Mutating an antibody Fv against ribosomal protein uL23

The target is large ribosomal subunit protein uL23 from Euryarchaeota: MKVKMILKRPVASEKAVLEMEKNVVYFIVDKNARKDEIKDEFEEIYGVKVEKVNTILTFKGEKKAMVRLSDKYKAEDIATKLGIV

The starting design is an Fv with a heavy chain (HC) and a light chain (LC): VH: DVQLQESGPSLVKPSQTLSLTCSVTGDSITNRSWSWIRKFPGNRLEYMGYVSSIGFTYYNPSLKSRISITRDTSKNQYYLDLNSVTTEDTATYYCANYLPRYWGQGTLVTVSA VL: DIVLTQSPATLSVTPGNSVSLSCRASQSVGSYLHWYQQKSHESPRLLIKYASNRMSGIPSRFRGRGRGTRFRLSINSVETEDFGMYFCQQDKSDIFTFGGGTKLEIK

In silico complex, binder last:
Amino acid sequence: MKVKMILKRPVASEKAVLEMEKNVVYFIVDKNARKDEIKDEFEEIYGVKVEKVNTILTFKGEKKAMVRLSDKYKAEDIATKLGIV
Amino acid sequence: DVQLQESGPSLVKPSQTLSLTCSVTGDSITNRSWSWIRKFPGNRLEYMGYVSSIGFTYYNPSLKSRISITRDTSKNQYYLDLNSVTTEDTATYYCANYLPRYWGQGTLVTVSA
Amino acid sequence: DIVLTQSPATLSVTPGNSVSLSCRASQSVGSYLHWYQQKSHESPRLLIKYASNRMSGIPSRFRGRGRGTRFRLSINSVETEDFGMYFCQQDKSDIFTFGGGTKLEIK
């Protein structure tokens, strides 16, 4: 089994923190990662259910993922563990 | 490569606690969520529960009062404890990742007087 | 709980022939349905994730299809190494469940 490293780092910007009220966590991810791969790795790491993943390319050429969790889980709990709140 | 290996007793008496260890190599157990799954005689599979990378646990409601999944990050191991076993708990026990995609070899545990 | 019903329970086939295995969910799982193979004395092996996405290293004769409540795994031109148990599994709900399995055996 080969470890797949799609999630690079969390984003702790002011907007990212505000978006946690919508149950969304922001991550910088591998530039070539598909949304289903991001969902799979996020669920694998954190043991939560992902409702939706959106992605954008930043002006620096990084891919940013906006990961919305199922309502049974709280983005704040993950953010607290990651030290971004 | 990540590898998982179960260890523990092959025979447990009724009413005792079944305790199993999963040793993980190739990655830190804090980087993933880890599960226990069992296969009964007759080939029925049951997802027993998991422990997440951030310490959350989830237990199948059918086992909730009897099951505990814990981990020791210094040993890179996680554990299953199943209390008050009966002969109906005879099964092959697998450790696996959360989803699950990757499985250990499995260990047969027989519950018998 | 979402119940997954697999049929048939046993499927006897001569190598070279093709088969189709059924998995039906008691409520919609969208595409969150996965297929596993388990040969005698081996751990389960993931074949297909998300209904139709074949895992790396899985032969192209394995094909999955379906969405919602009805899913099929097809094996085109069965080979002798294909005999064993096949399970579907869903991860749509918080309680992951498996189907009862289909045993693929030599006719």
């Amino acid at each position: 089994m080969k470890v797949k490293m799609i999630l690079k780092r969390p984003v702790a910007s002011e907007k990212a923190v505000l978006e946690m009220e919508k149950n969304v966590v922001y991550f910088i991810v591998d530039k070539n990662a598909r949304k289903d791969e991001i969902k799979d790795e996020f669920e694998e790491i954190y043991g939560v259910k992902v409702e939706k993943v959106n992605t954008i390319l930043t002006f620096k050429g990084e891919k940013k993922a906006m990961v919305r969790l199922s309502d049974k889980y709280k983005a704040e709990d993950i953010a607290t563990k990651l030290g971004i709140v | 490569d990540v590898q998982l290996q179960e260890s523990g007793p092959s025979l447990v008496k009724p009413s005792q606690t079944l305790s199993l260890t999963c040793s993980v190599t190739g990655d830190s157990i804090t980087n993933r969520s880890w599960s226990w799954i069992r296969k009964f005689p007759g080939n029925r599979l049951e997802y027993m529960g998991y422990v997440s990378s951030i310490g959350f646990t989830y237990y199948n409601p059918s086992l909730k009062s009897r099951i505990s999944i814990t981990r020791d990050t210094s040993k890179n191991q996680y554990y299953l404890d199943l209390n008050s076993v009966t002969t109906e708990d005879t099964a092959t026990y697998y450790c696996a990742n959360y989803l699950p995609r990757y499985w250990g070899q499995g260990t047969l545990v027989t519950v018998s007087a | 709980d979402i119940v997954l019903t697999q049929s048939p329970a046993t499927l006897s086939v001569t190598p070279g022939n093709s088969v189709s295995l059924s998995c039906r969910a008691s409520q919609s799982v969208g595409s969150y349905l996965h297929w596993y193979q388990q040969k005698s004395h081996e751990s389960p092996r993931l074949l297909i994730k998300y209904a139709s996405n074949r895992m790396s290293g899985i032969p192209s004769r394995f094909r999955g299809r379906g969405r919602g409540t009805r899913f099929r795994l097809s094996i085109n031109s069965v080979e002798t190494e294909d005999f064993g148990m096949y399970f579907c599994q869903q991860d749509k709900s918080d309680i992951f469940t498996f189907g009862g399995g289909t045993k693929l055996e030599i006719k």

All structures and changes in binding here are a computational model's predictions, not measurements. Numbering is sequential along each chain rather than by an antibody scheme. Binder residues carry HC or LC, and unlabelled residues belong to the target.

The starting HC sits over the end of a target helix and the following loop, from Glu43 to Gly47. It also reaches Met1 and Val3 on the N-terminal strand, and Ile78 and Lys81 on another helix. The LC meets a charged surface that includes Lys39, Asp40, Lys49 and Lys72. Each round is compared with the parent sequence, the best design up to that point.

Round 1 tries HC I54F in CDR-H2, which is expected to hurt binding. HC Ile54 rests against Tyr46, Ile78 and Lys81, and with phenylalanine there the model cannot place the Fv reliably. The ring may be awkward to accommodate in this background, though no contacts are available to confirm that.

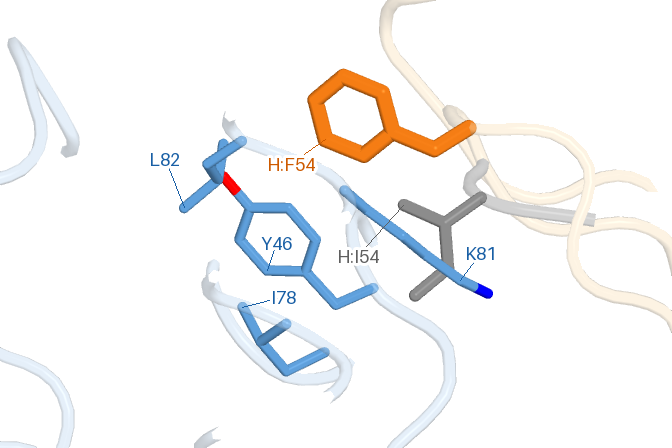
HC I54F beside target Tyr46, Ile78, Lys81 and Leu82, with the old side chain gray, the new one orange and target residues blue. The close-ups each come from a single predicted structure, whose polar contacts are dashed; the text counts only contacts that most of the models share.

In round 2, HC F56Q scores about level with the parent sequence, which stays. This CDR-H2 ring lies against Asp77, whereas glutamine only grazes it. LC hydrogen bonds to Lys39 and Glu43 appear while HC contacts with Val3 and Glu44 drop away, so the ring's loss may be minor or offset.

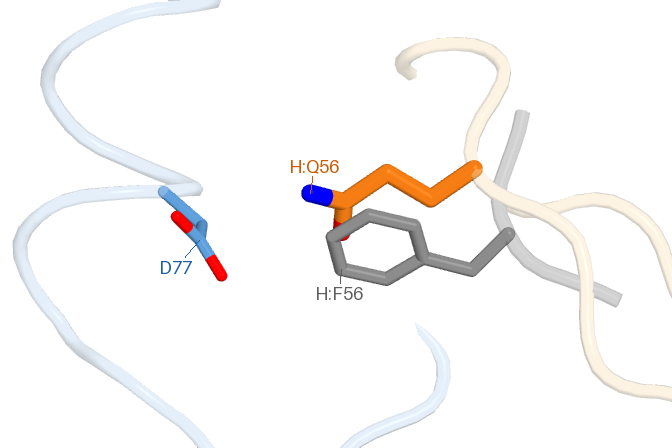
HC F56Q near target Asp77.

Round 3 pairs LC Y32D/S93Q, with no clear predicted change. In CDR-L1, the tyrosine's contact with Lys39 becomes a salt bridge from aspartate. LC position 93, in CDR-L3, makes no lasting contact as either residue. The charges are well matched, but the pair is not kept.

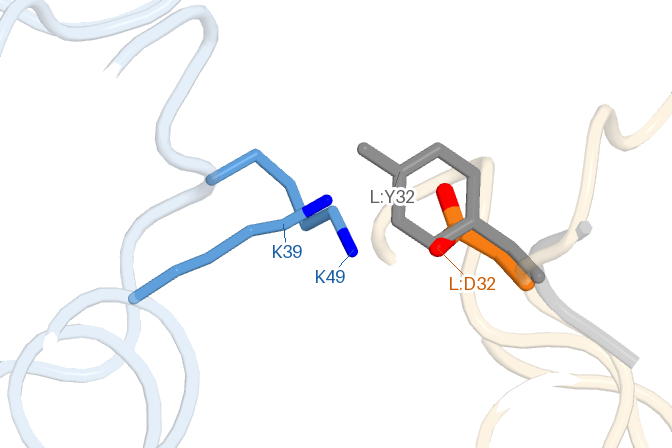
LC Y32D with target Lys39 and Lys49.

LC K92R, in round 4, is expected neither to help nor to hurt. This CDR-L3 swap preserves the positive charge, and neither side chain engages the target consistently. Contacts shift elsewhere, including a new hydrogen bond from HC Tyr98 to Lys49, without net benefit.

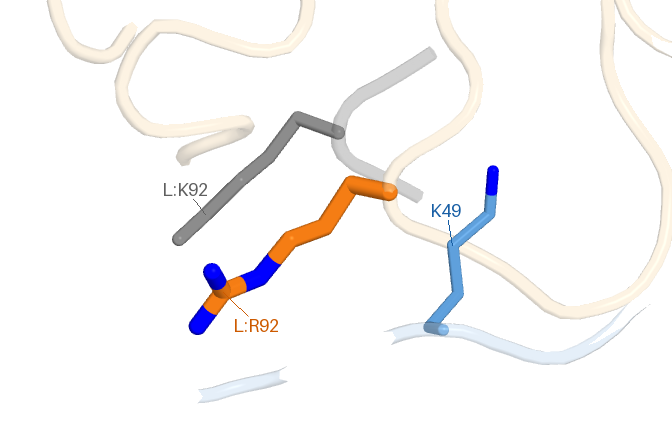
LC K92R near target Lys49.

Round 5 brings HC N31R in CDR-H1 and scores much like the parent sequence. The asparagine only brushes Ile45, while the longer arginine reaches Met5. Methionine offers its charge no partner, which may be why the extra reach earns nothing. The starting design remains the parent.

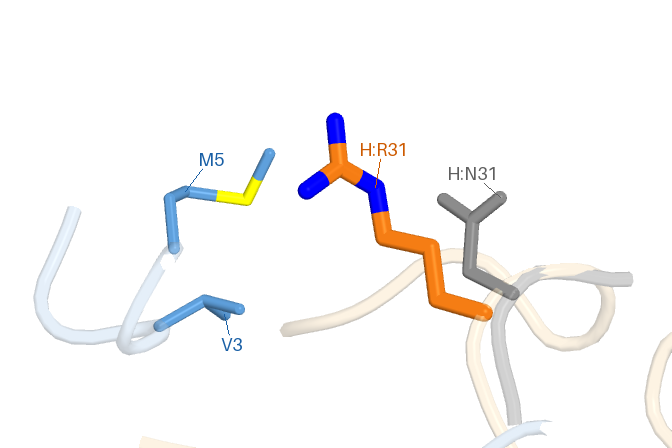
HC N31R with target Val3 and Met5.

Round 6, HC S33R/Y102F, scores far below the parent sequence. HC Ser33 in CDR-H1 hydrogen bonds to the backbone of Glu44, Ile45 and Gly47, and HC Tyr102 in CDR-H3 leans on Met1. The variant has no dependable placement. Arginine plausibly crowds the helix end, but the loss of the tyrosine hydroxyl cannot be assessed separately.

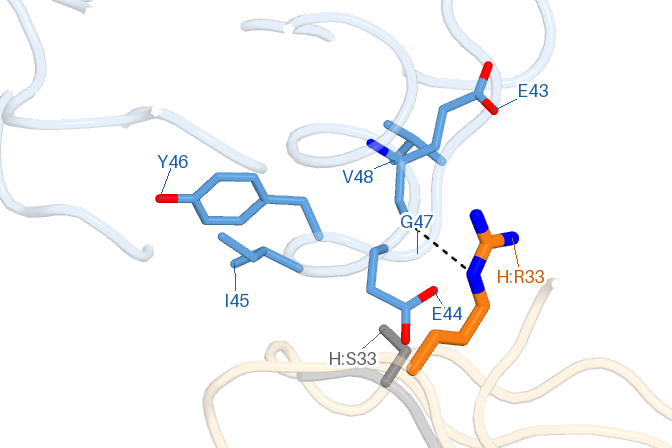
HC S33R beside the target stretch from Glu43 to Val48.

HC S33N/Y98V follows in round 7 and is expected to hurt badly. Asparagine is polar but bulkier than serine, and valine removes the CDR-H3 ring that covers Glu43, Glu44 and Gly47. Either mutation could explain why the model finds no convincing complex.

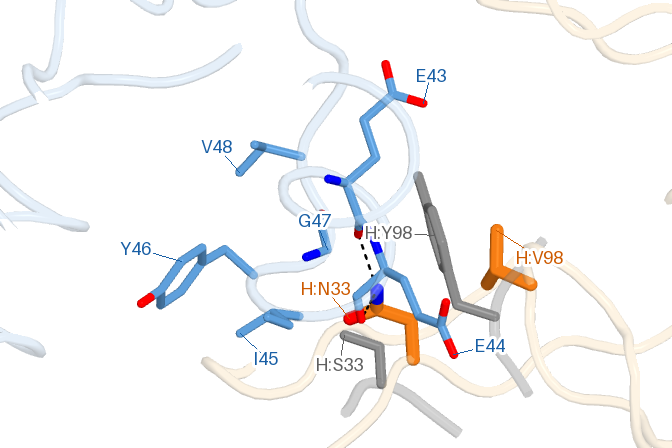
HC S33N/Y98V with target Glu43 through Val48.

For round 8, HC G26R/R32P in CDR-H1 scores below the parent sequence. HC Gly26 only skims Val3, but HC Arg32 forms a salt bridge with Glu44. Proline cannot supply that charge, and both mutations restrict the loop's backbone. The variant's position is uncertain, and the cost cannot be divided between them.

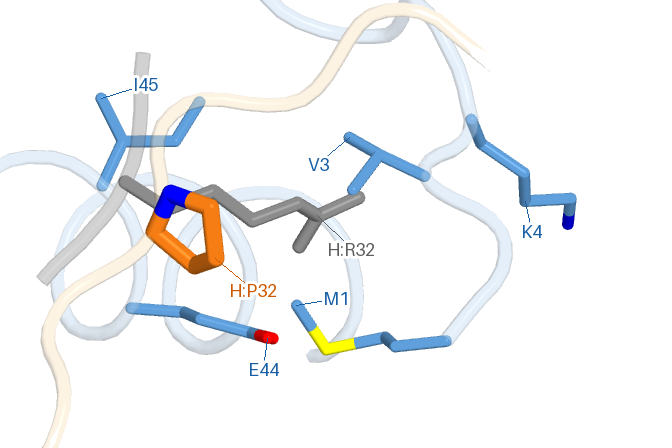
HC R32P with target Met1, Val3, Lys4, Glu44 and Ile45.

Round 9 tests HC D27L/S33H, and predicted binding falls sharply. In CDR-H1, leucine replaces an aspartate that touches Val3, and histidine replaces the serine at the helix end. No reliable complex emerges. Every larger residue tried at HC position 33 has fared badly, suggesting a tight space, although each came with a second mutation.

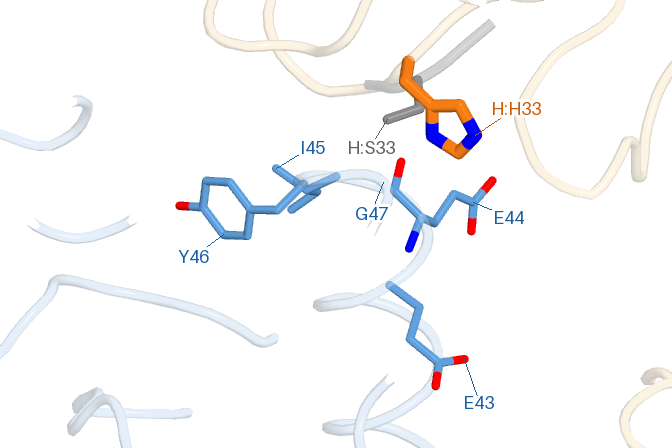
HC S33H beside target Glu43 through Gly47.

With HC S53R/N97R, round 10 scores far below the parent sequence. HC Ser53 in CDR-H2 hydrogen bonds to the Ile45 backbone, and HC Asn97 in CDR-H3 to Glu44. An arginine near a glutamate looks attractive, yet the model cannot settle the Fv on the target. Long side chains may not fit these close contacts, and either could be responsible.

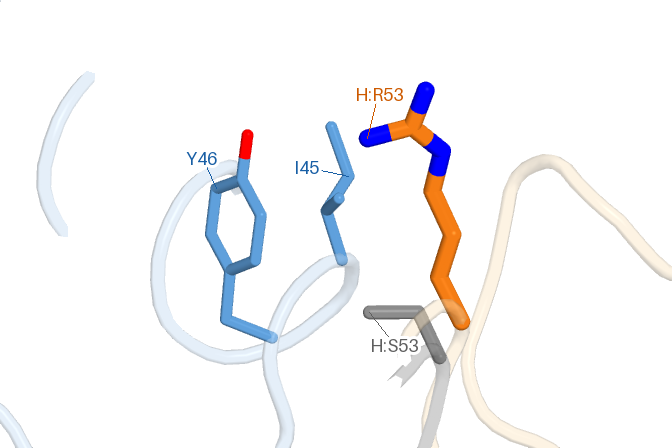
HC S53R near target Ile45 and Tyr46.

Round 11 makes HC S52G in CDR-H2, leaving predicted binding essentially unchanged. The serine has only glancing contact with Tyr46 and Gly47, as the glycine does with Ile45 and Tyr46. This hydroxyl appears to contribute little, and the parent sequence stands.

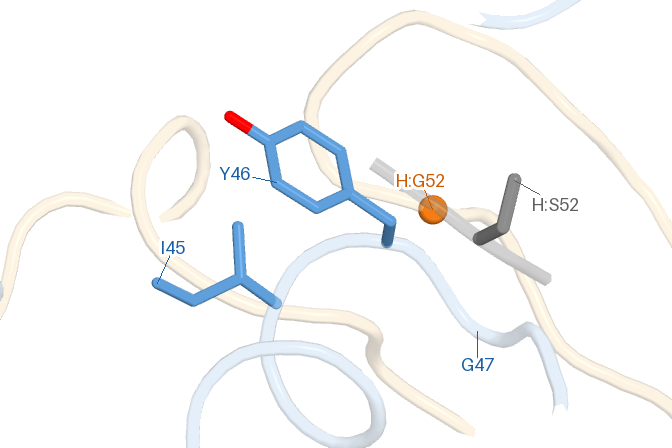
HC S52G with target Ile45, Tyr46 and Gly47.

Round 12 combines HC I54F/LC D94P, which is expected to help and becomes the parent sequence. HC Phe54 lies against Tyr46 and Lys81, a reasonable setting for an aromatic ring, though the Ile78 contact is lost. In CDR-L3, proline gives up the aspartate's salt bridge with Lys72 and hydrogen bond to Tyr73, touching them only lightly. Elsewhere, HC Tyr98 gains contact with Val48 and a hydrogen bond to its backbone.

Since HC I54F alone scored below the same parent, the proline makes the difference in this pair, but it is never tried by itself. Its own contacts do not explain the gain. It may stiffen its loop or let the Fv sit differently.

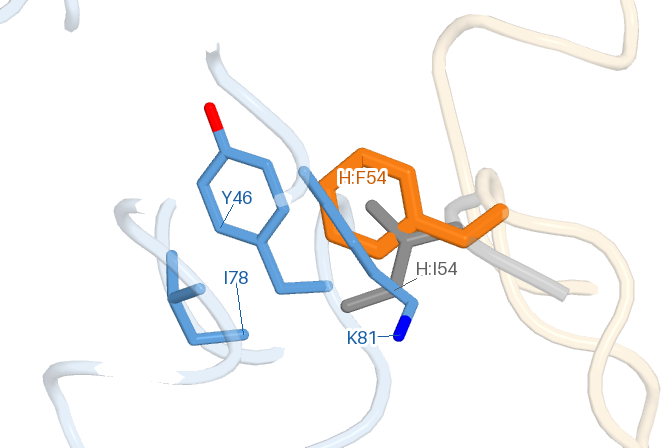
HC I54F with target Tyr46, Ile78 and Lys81.

In round 13, HC N97L/LC S93Q scores above the parent sequence, and both mutations are carried forward. Leucine keeps the asparagine's contacts with Met1 and Glu44 while giving up the hydrogen bond to Glu44. A nonpolar side chain may better suit the methionine and the glutamate's carbon stem. LC position 93 goes from a faint touch on Lys72 to no persistent contact. The leucine is thus the likelier contributor, though it is not isolated.

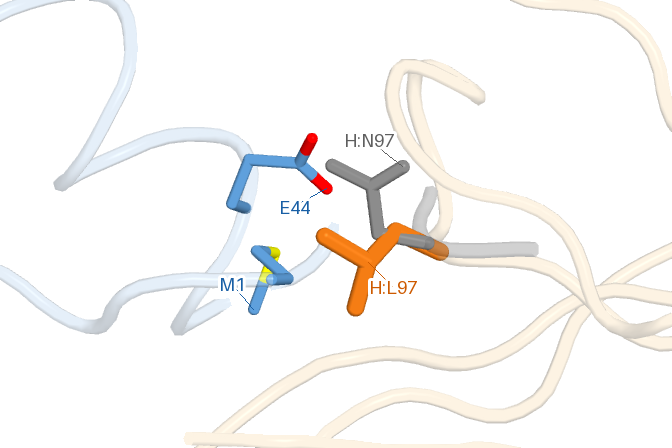
HC N97L with target Met1 and Glu44.

Round 14 introduces HC L99Y in CDR-H3, which is expected to hurt a great deal. The leucine nestles against Glu43 and Glu44, and its backbone hydrogen bonds to Glu44. With tyrosine there is no trustworthy placement. The long, rigid ring probably cannot fit while that backbone stays close to the helix.

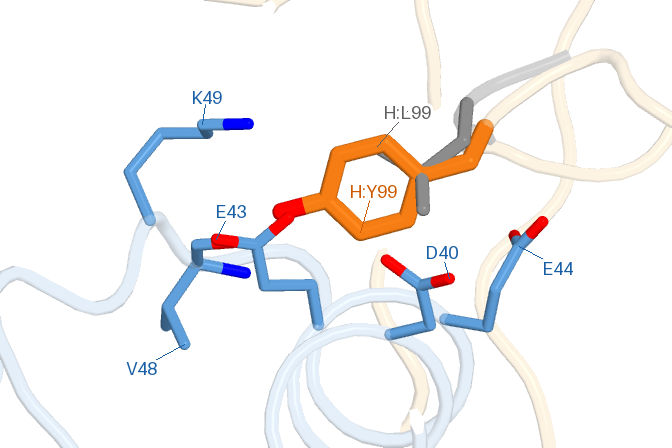
HC L99Y laid onto the earlier design's pose, with target Asp40, Glu43, Glu44, Val48 and Lys49.

HC S53V, in round 15, scores far below the parent sequence. The serine hydrogen bonds to the Ile45 backbone, whereas valine is branched and has no hydroxyl, and the predicted complex becomes unreliable. This single mutation, consistent with the arginine pair in round 10, suggests that the site needs a small hydrogen-bond donor.

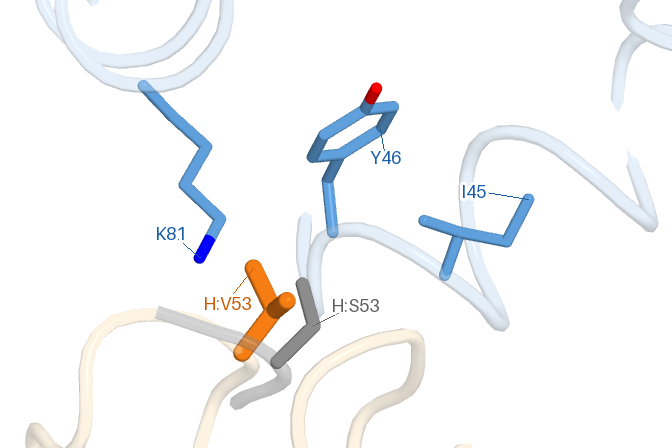
HC S53V with target Ile45, Tyr46 and Lys81.

Round 16 changes CDR-H2 with HC Y50M/F54W and scores about even with the parent sequence, so neither mutation is kept. Methionine still touches Gly47 but loses the tyrosine's hydrogen bond to its backbone. Tryptophan meets Tyr46, Ile78 and Lys81, as phenylalanine does in the current parent. There seems to be room for a larger ring, though opposing effects could be cancelling.

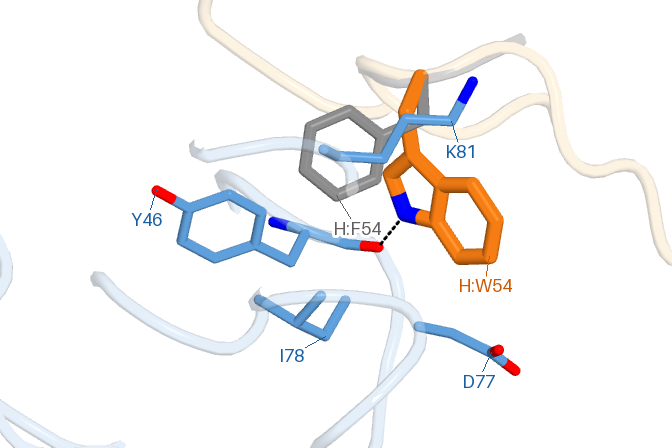
HC F54W with target Tyr46, Asp77, Ile78 and Lys81.

Round 17 applies LC Y32D alone, and it is expected to help, giving a new parent sequence. A ring resting on Lys39 gives way to a carboxylate that forms a salt bridge with it, and this charge pairing probably accounts for the gain. The same bridge brought no clear benefit in round 3. LC Gln93 is present both times, so its value seems to depend on the other mutations adopted since.

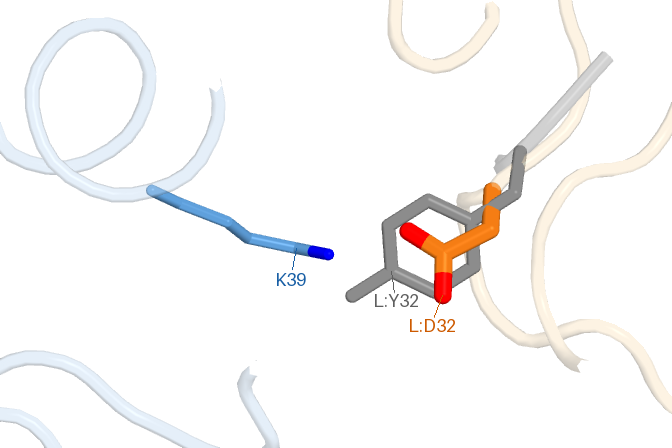
LC Y32D with target Lys39.

In round 18, HC N31I/LC K49R scores below the parent sequence and is dropped. Isoleucine, like asparagine, hardly reaches Ile45. In the framework, LC Lys49 forms salt bridges with Asp36 and Asp40, but arginine retains only the Asp40 bridge. The backbone hydrogen bonds from HC Tyr98 and HC Leu99 to Glu44 also disappear, although HC Arg101 gains a salt bridge there. These losses may explain the decline, but neither mutation is tested alone.

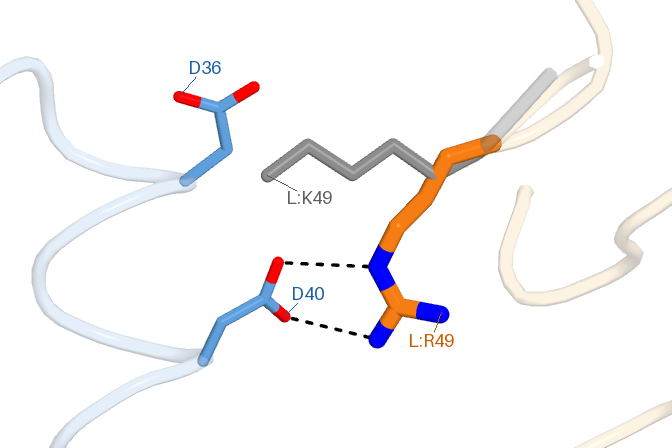
LC K49R with target Asp36 and Asp40.

The best design comes from round 17 and carries HC I54F/N97L and LC Y32D/S93Q/D94P. It scores far above the start, with a confidently predicted interface: VH: DVQLQESGPSLVKPSQTLSLTCSVTGDSITNRSWSWIRKFPGNRLEYMGYVSSFGFTYYNPSLKSRISITRDTSKNQYYLDLNSVTTEDTATYYCALYLPRYWGQGTLVTVSA VL: DIVLTQSPATLSVTPGNSVSLSCRASQSVGSDLHWYQQKSHESPRLLIKYASNRMSGIPSRFRGRGRGTRFRLSINSVETEDFGMYFCQQDKQPIFTFGGGTKLEIK

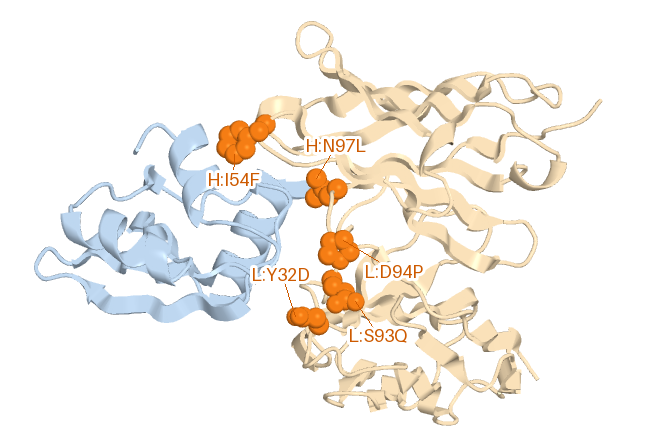
The final complex, with the target pale blue, the binder pale orange and side chains that differ from the start as orange spheres.

The predictions favor a binder that closely fits the target backbone from Glu44 to Val48. Serines at HC positions 33 and 53 supply hydrogen bonds there, with the most direct evidence at 53. HC Tyr98 and HC Leu99 cover the adjoining surface and bond to Glu44 through their backbones. Nonpolar contacts surround this center, with HC Leu97, HC Val2 and HC Tyr102 at Met1, and an aromatic residue at HC position 54 against Tyr46 and Lys81. That ring is favored only in designs that also have LC Pro94.

On the charged flank, the predictions favor complementary partners: LC Asp32 for Lys39, LC Lys49 for Asp36 and Asp40, and LC Asp91 for the target's own Lys49. The salt bridge to Lys72 appears dispensable, and the swaps at HC 52, HC 56 and LC 92 make little difference. The modelled outcomes argue against enlarging HC Ser33, replacing HC Ser53 with a branched or long residue, and putting tyrosine at HC position 99. They also show that a mutation's predicted value can change with the sequence around it.